# Minibinder mutations against a Sulfobacillus DUF4325 protein

The target is a DUF4325 domain-containing protein from Sulfobacillus.

Target sequence: MEPLIIDCAAFCHSPILGQRAQAQPLRTLLETHIAQNHPVICDFRGVEVLTSAFMDECFGQLWDHVPHDTLRTLIRVRHLNANNHAIWQFVLAHRNTASHPRHNDA

Starting binder sequence: SEEELFEEYQRLAEEVLDLLQASDLSEERKQEIYNLLIRVFARLAATGDIRRAIRDLREIIREIRAA

Structure prediction before any mutation:
């Protein structure tokens, strides 16, 4: 099945993805496709600011509630700029030290 | 605790964005503040110094409120 490609800046109507409230509709969309076993690519081209709060609310919640093998199979992230990639890695490291280990390919 | 510091850092970063959205600052000035915010995040990711990140965010908030 061909993956759904989500233009995250367009979906959230902003190049600034900083608020938990912005993240919730995206998380819900991802949960819907995960339940259908439908692969998704989250494309962050054009996202200038991506905060750890946004990442925790969207992807951190998925990591807590979806089997990790399912996430690795179904959810891909691409086009994080260097700064956003570093923040992504920082959030993953923090979640691993604050709770049970979790893995999510960026 | 360390978890409380991480939560405070996240809250402050969200507050910067809330304040910018509510402000009447020029788009040029808002972009400058977004760039400051990005530098705070990059330093935190490189060093792990959450307390420094919190101090930097509080300074940014003071600058926005003073404008």
């Amino acid at each position: 099945m061909e993956p759904l490609i989500i233009d995250c800046a367009a979906f959230c109507h902003s190049p600034i993805l900083g608020q938990r409230a912005q993240a919730q509709p995206l998380r819900t969309l991802l949960e819907t496709h995960i339940a259908q076993n439908h692969p998704v690519i989250c494309d962050f081209r054009g996202v200038e600011v991506l905060t750890s709060a946004f990442m925790d609310e969207c992807f951190g919640q998925l990591w807590d509630h979806v089997p990790h093998d399912t996430l690795r199979t179904l959810i891909r992230v691409r086009h994080l700029n260097a700064n956003n990639h570093a923040i992504w890695q920082f959030v993953l490291a923090h979640r691993n030290t604050a709770s049970h280990p979790r893995h999510n390919d960026a | 605790s360390e978890e409380e510091l991480f939560e405070e850092y996240q809250r402050l970063a969200e507050e910067v964005l809330d304040l910018l959205q509510a402000s009447d600052l020029s788009e040029e000035r808002k972009q400058e503040i977004y760039n400051l915010l990005i530098r705070v995040f990059a330093r935190l990711a490189a060093t792990g110094d959450i307390r420094r990140a919190i101090r930097d965010l509080r300074e940014i908030i003071r600058e926005i409120r003073a404008a």

All structures and binding changes here come from a model's predictions, not from measurements.

## 1. Phenylalanine 41 to glutamine

Phe41, on the binder's second helix, rests against the target's Thr51 and Ile87. What happens when glutamine replaces it?

Result: The mutation is computed to be strongly favorable, and this mutant becomes the template, the design on which further mutations are made. Gln41 hydrogen-bonds to the backbone of target Leu50, suggesting that this spot suits a polar group, which phenylalanine lacks.

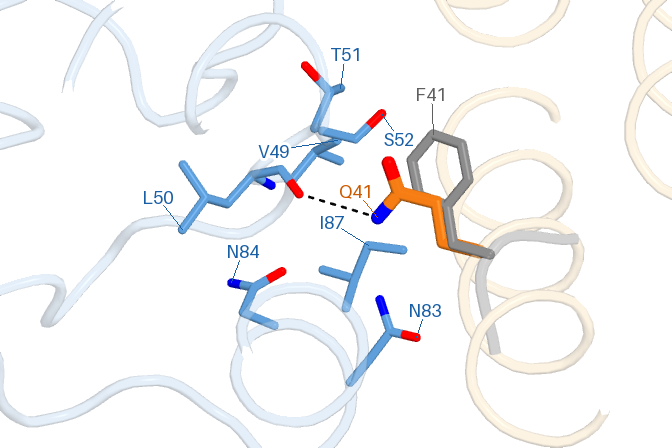
Phenylalanine 41 (gray) to glutamine (orange), with target residues including Leu50, Thr51 and Ile87 in blue. These views use one predicted model apiece and draw its polar contacts as dashes; the text goes by what most predictions agree on, which may be fewer bonds.

## 2. Tyrosine 34 to arginine

Binder Tyr34, also on helix 2, leans on target Ile16. How does arginine compare?

Result: The change is computed to be neutral, so Tyr34 stays. Arg34 also touches Ile16, its long aliphatic stem perhaps standing in for the ring.

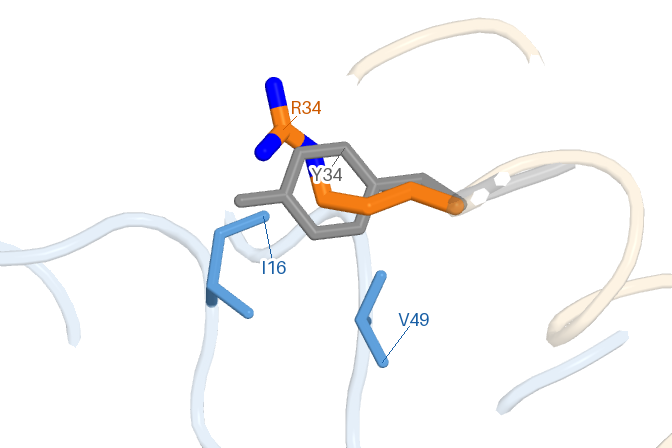
Tyrosine 34 to arginine, beside target Ile16 and Val49.

## 3. Glutamate 14 to alanine

On binder helix 1, Glu14 contacts target Gln19, Arg20 and Ala53, forming a salt bridge with Arg20 and a hydrogen bond to its backbone. What does alanine do here?

Result: It is computed to be strongly unfavorable, and Glu14 is kept. Ala14 only grazes Gln19, and binder Gln41 loses its bond to target Leu50. Losing the carboxylate's grip on Arg20 is the likely cause.

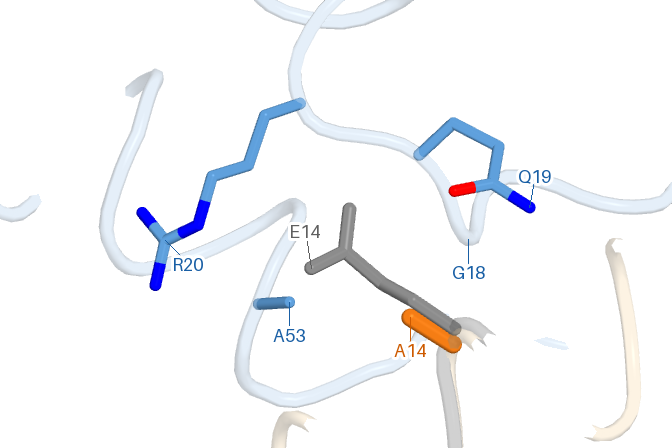
Glutamate 14 to alanine, near target Gln19, Arg20 and Ala53.

## 4. Glutamine 41 to leucine

The template's Gln41 hydrogen-bonds to the backbone of target Leu50. How does leucine fare in its place?

Result: This mutation is computed to be highly unfavorable and is dropped. The binder cannot be placed reliably, so there are no contacts to explain the outcome, though leucine's lack of a polar tip may matter.

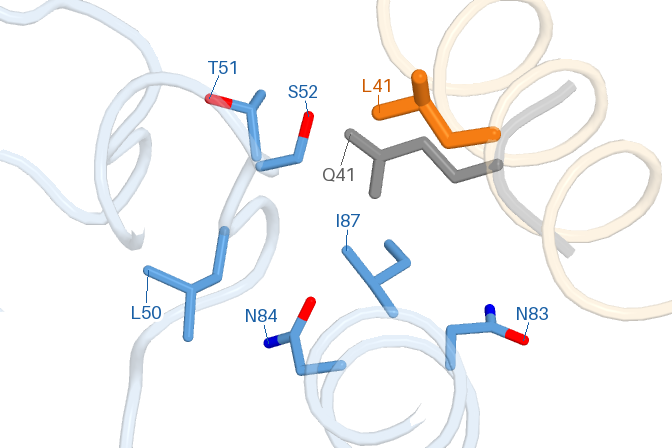
Glutamine 41 to leucine, with target Leu50, Thr51 and Ile87.

## 5. Glutamine 41 to asparagine

Binder Gln41 meets the target's Leu50 backbone with an amide. What if asparagine supplies that group?

Result: The swap is computed to be very unfavorable, leaving the template unchanged. Asn41 touches target Ile87 but makes no hydrogen bond, probably because its chain is one carbon shorter.

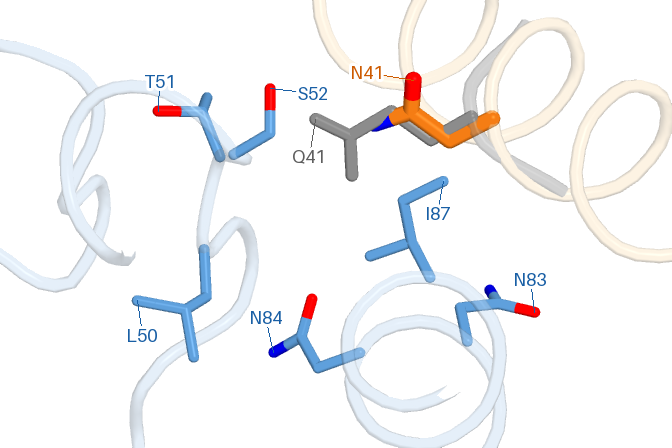
Glutamine 41 to asparagine, near target Leu50, Ser52 and Ile87.

## 6. Glutamine 41 to methionine

Methionine is flexible and about as long as glutamine. What follows when it replaces binder Gln41 at the target's Leu50 backbone?

Result: The effect is computed to be strongly unfavorable, and Gln41 remains. Met41 lies against target Thr51 and Ile87, while binder Ala45 gains contact with target Phe90. Length and packing apparently cannot replace the amide's hydrogen bonding.

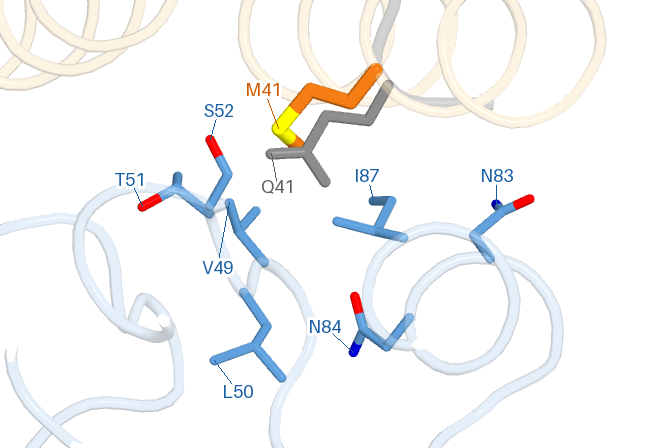
Glutamine 41 to methionine, among target Leu50, Thr51 and Ile87.

## 7. Tyrosine 9 to glutamate

Tyr9, on binder helix 1, just brushes target Ser52. What does glutamate change?

Result: It is computed to be favorable, and the mutant becomes the template. Glu9 hydrogen-bonds to Ser52, plausibly the source of the gain, although other contacts shift too. Binder Phe6 and Gln10 now press on target Asp56, and binder Ala13 on target Thr51. Binder Gln10 and Gln41 lose their respective bonds to target Ser52 and Leu50, and binder Ile38 leaves target Asn83.

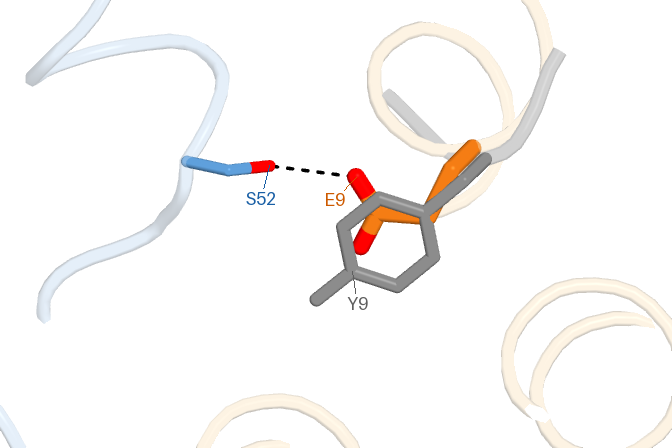
Tyrosine 9 to glutamate, beside target Ser52.

## 8. Glutamate 3 to phenylalanine

Near the start of binder helix 1, Glu3 hydrogen-bonds to target His94. How does phenylalanine perform there?

Result: The mutation is computed to be unfavorable and is not kept. Phe3 touches target Ala98 and binder Phe6 reaches target Val91, while a backbone hydrogen bond between binder Glu14 and target Gln19 disappears. The added packing seems not to repay the lost polar contacts.

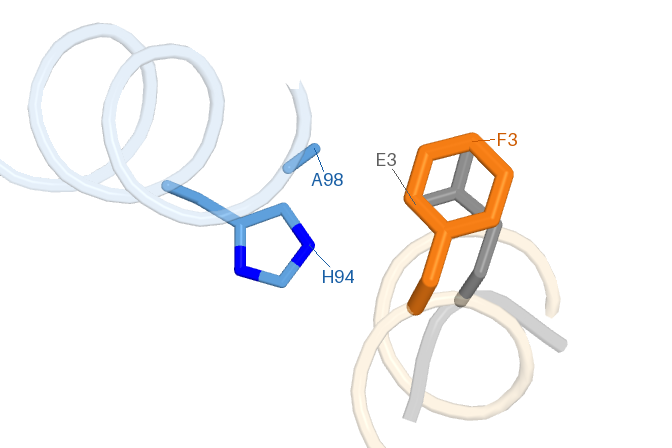
Glutamate 3 to phenylalanine, with target His94 and Ala98.

## 9. Glutamate 14 to phenylalanine

Binder Glu14 pairs with the charge of target Arg20, hydrogen-bonds with it and Gln19, and touches Ala53. What is the effect of an aromatic ring here?

Result: It is computed to be highly unfavorable, so Glu14 stays. The modelled complex is too uncertain to show contacts, but as with alanine, the missing carboxylate is a reasonable suspect.

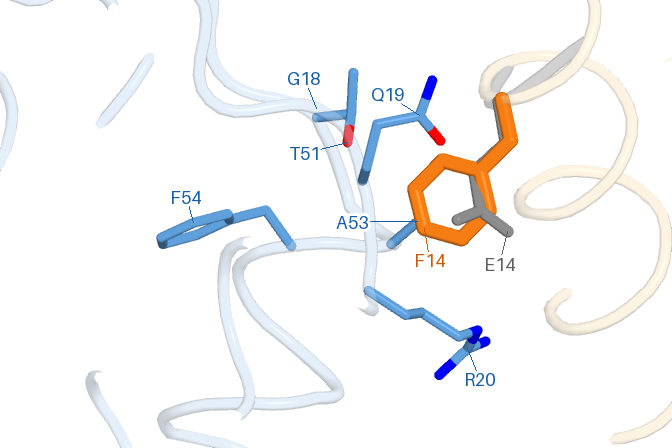
Glutamate 14 to phenylalanine, overlaid on the template's pose near target Gln19, Arg20 and Ala53.

## 10. Glutamine 10 to tyrosine

Gln10, on binder helix 1, hydrogen-bonds to the target's Arg20 and sits against its Ser52, Ala53 and Asp56. How does tyrosine compare?

Result: The change is computed to be unfavorable and is set aside. Tyr10 keeps the packing but makes no hydrogen bond. Binder Gln41 gains a bond to Ser52, while binder Phe6 and Ile50 part from target Asp56 and Phe90, respectively. The ring may be too bulky for this largely polar site.

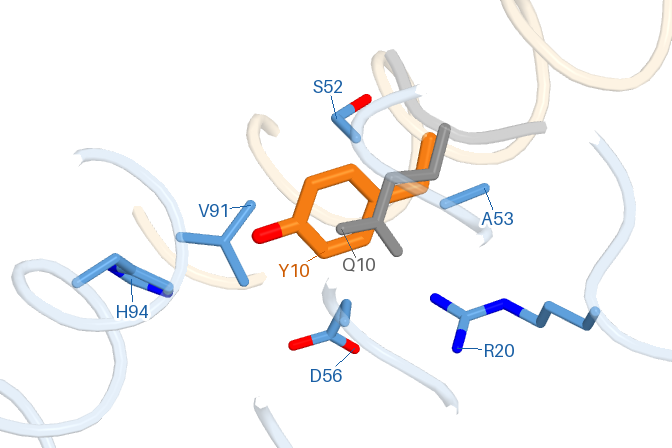
Glutamine 10 to tyrosine, near target Arg20, Ser52, Ala53 and Asp56.

## 11. Glutamine 10 to asparagine

Binder Gln10 still bonds to target Arg20 and touches Ser52, Ala53 and Asp56. What does a shorter amide do?

Result: Asparagine is computed to be favorable and enters the template. Asn10 gives up Arg20, hydrogen-bonds to Ser52 and the Ala53 backbone, and rests on Ala53. Its length probably positions the amide better for these partners.

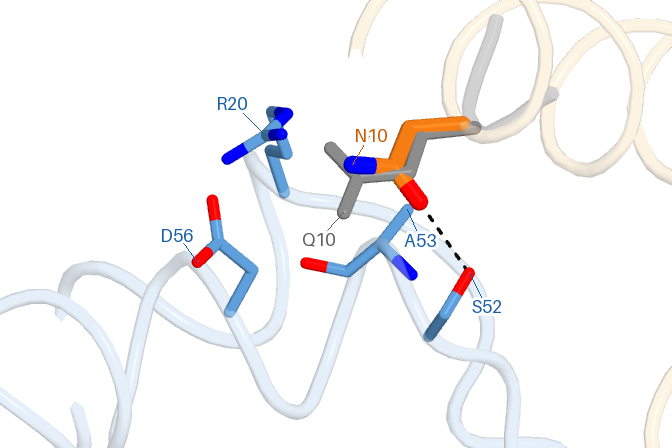
Glutamine 10 to asparagine, with target Arg20, Ser52, Ala53 and Asp56.

## 12. Phenylalanine 6 to glycine

Phe6, on binder helix 1, sits among target Asp56, Phe90, Val91 and His94. What happens with glycine?

Result: The mutation is computed to be strongly unfavorable, and Phe6 is retained. Gly6 has no lasting target contact, and binder Glu3 loses its bond to His94, although binder Asn10 gains packing against target Ser52. Removing the ring likely leaves a gap, and glycine may also loosen the helix.

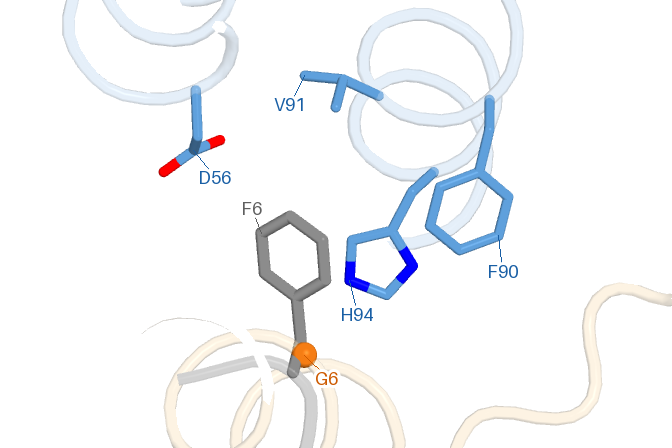
Phenylalanine 6 to glycine, among target Asp56, Phe90, Val91 and His94.

## 13. Glutamate 9 to asparagine

Binder Glu9 hydrogen-bonds to target Ser52. How does uncharged asparagine fare?

Result: Predicted binding is essentially unchanged, and the template keeps Glu9. Asn9 also bonds to Ser52, suggesting that the hydrogen bond matters more than the charge.

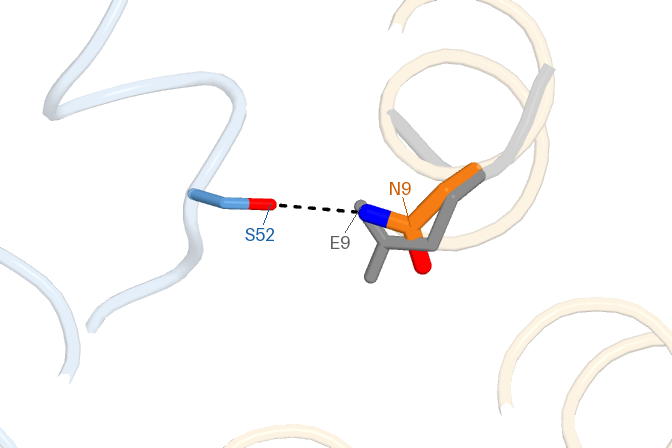
Glutamate 9 to asparagine, beside target Ser52.

## 14. Leucine 44 to tryptophan

Leu44, on binder helix 2, lies against target Phe90. What does a larger hydrophobic side chain do?

Result: Tryptophan is computed to be unfavorable, so Leu44 stays. Trp44 touches target Phe90 and Ser52, and binder Asn10 also settles against Ser52. However, binder Phe6 and Ile50 both lose Phe90, so the large ring may crowd them out.

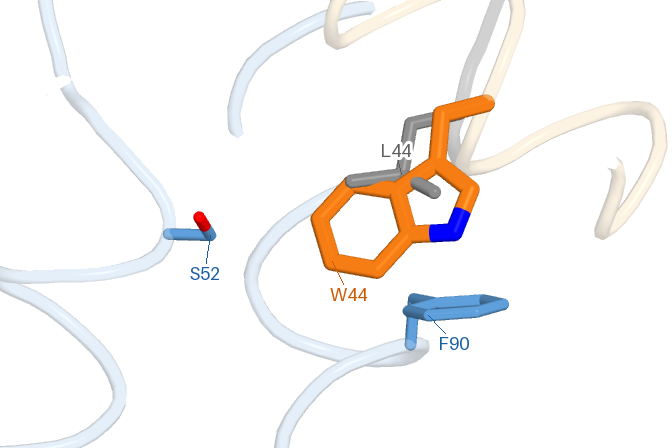
Leucine 44 to tryptophan, with target Ser52 and Phe90.

## 15. Glutamine 41 to isoleucine

Binder Gln41 now touches target Thr51 and Ile87 and hydrogen-bonds to the backbone and side chain of target Ser52. How does isoleucine compare?

Result: It is computed to be very unfavorable and is discarded. Ile41 keeps only Ile87. Binder Tyr34 and Ala42 lose target Val49 and Asn83, respectively, while binder Asn10 gains packing against Ser52. Again, the site appears to need a polar tip with enough reach.

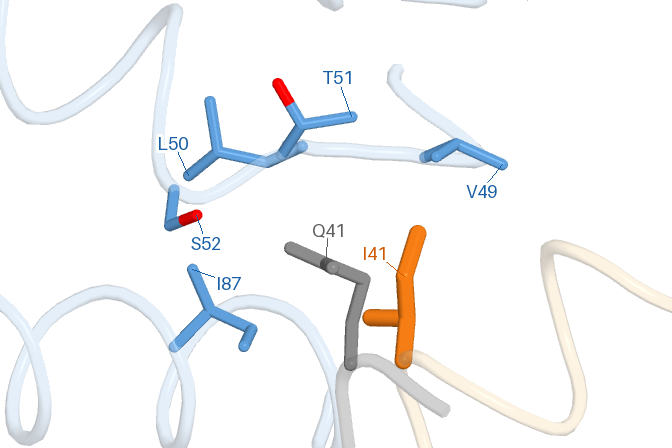
Glutamine 41 to isoleucine, near target Thr51, Ser52 and Ile87.

## 16. Phenylalanine 6 to serine

Binder Phe6 contacts target Asp56, Phe90, Val91 and His94. What if polar serine takes its place?

Result: The change is computed to be strongly unfavorable, and the template stands. Ser6 touches only His94, binder Glu3 loses its bond to that residue, and binder Ile50 leaves target Phe90. Together with glycine, this points to lost ring packing as the main cost.

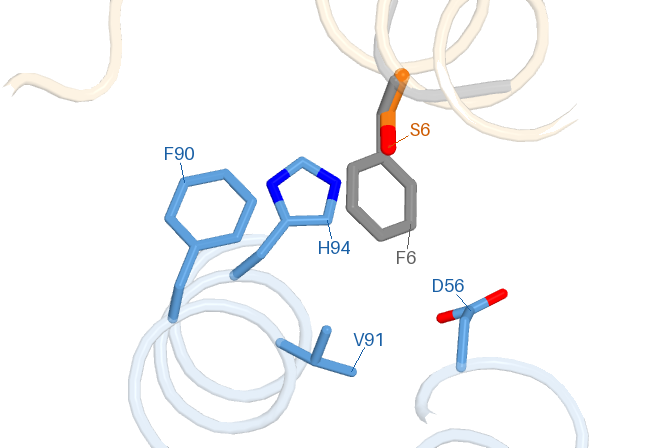
Phenylalanine 6 to serine, with target Asp56, Phe90, Val91 and His94.

## 17. Aspartate 18 to threonine

Asp18, on binder helix 1, hydrogen-bonds to target Gln19. What does threonine do here?

Result: The mutation is computed to be neutral, and Asp18 is kept. Thr18 also bonds to Gln19, and binder Asn10 adds packing against target Ser52. A hydroxyl seems to serve as well as a carboxylate.

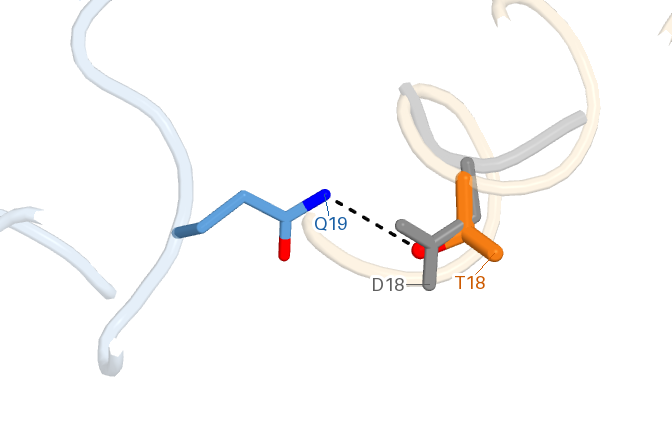
Aspartate 18 to threonine, beside target Gln19.

## The final design and what the target favors

The best design is mutant 11, which combines phenylalanine 41 to glutamine, tyrosine 9 to glutamate and glutamine 10 to asparagine. Together these are computed to be strongly favorable relative to the start, and the interface is modelled with confidence.

Final binder sequence: SEEELFEEENRLAEEVLDLLQASDLSEERKQEIYNLLIRVQARLAATGDIRRAIRDLREIIREIRAA

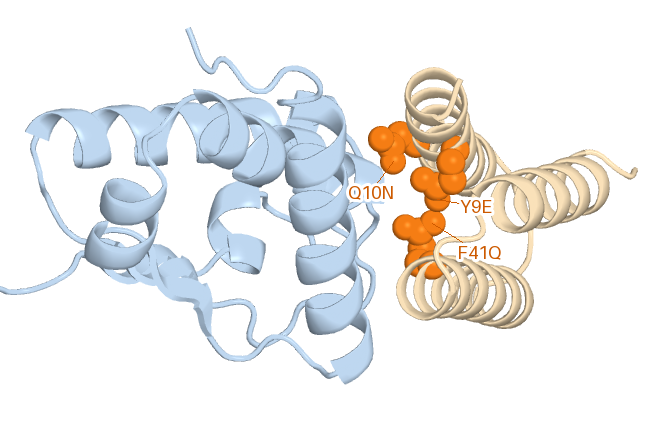
The final complex, with the target pale blue, the binder pale orange and side chains that differ from the start as orange spheres.

Among the positions tested, the predictions depend most on binder residues 6, 14 and 41. They favor phenylalanine at 6 against target Phe90, Val91 and His94, and glutamate at 14 beside target Arg20. At 41 they favor glutamine, whose amide can reach the target backbone around Leu50 to Ser52.

Around these anchors, the predictions favor hydrogen-bonding side chains: asparagine at 10 for target Ser52 and Ala53, glutamate or asparagine at 9 for Ser52, and glutamate at 3 for target His94. Leucine at 44 appears to leave room for its neighbors on target Phe90. Position 18 tolerates threonine, and 34 tolerates arginine.

The predictions disfavor tiny residues at 6, nonpolar ones at 14, nonpolar side chains or a shorter amide at 41, and the bulky aromatics tried at 3, 9, 10 and 44.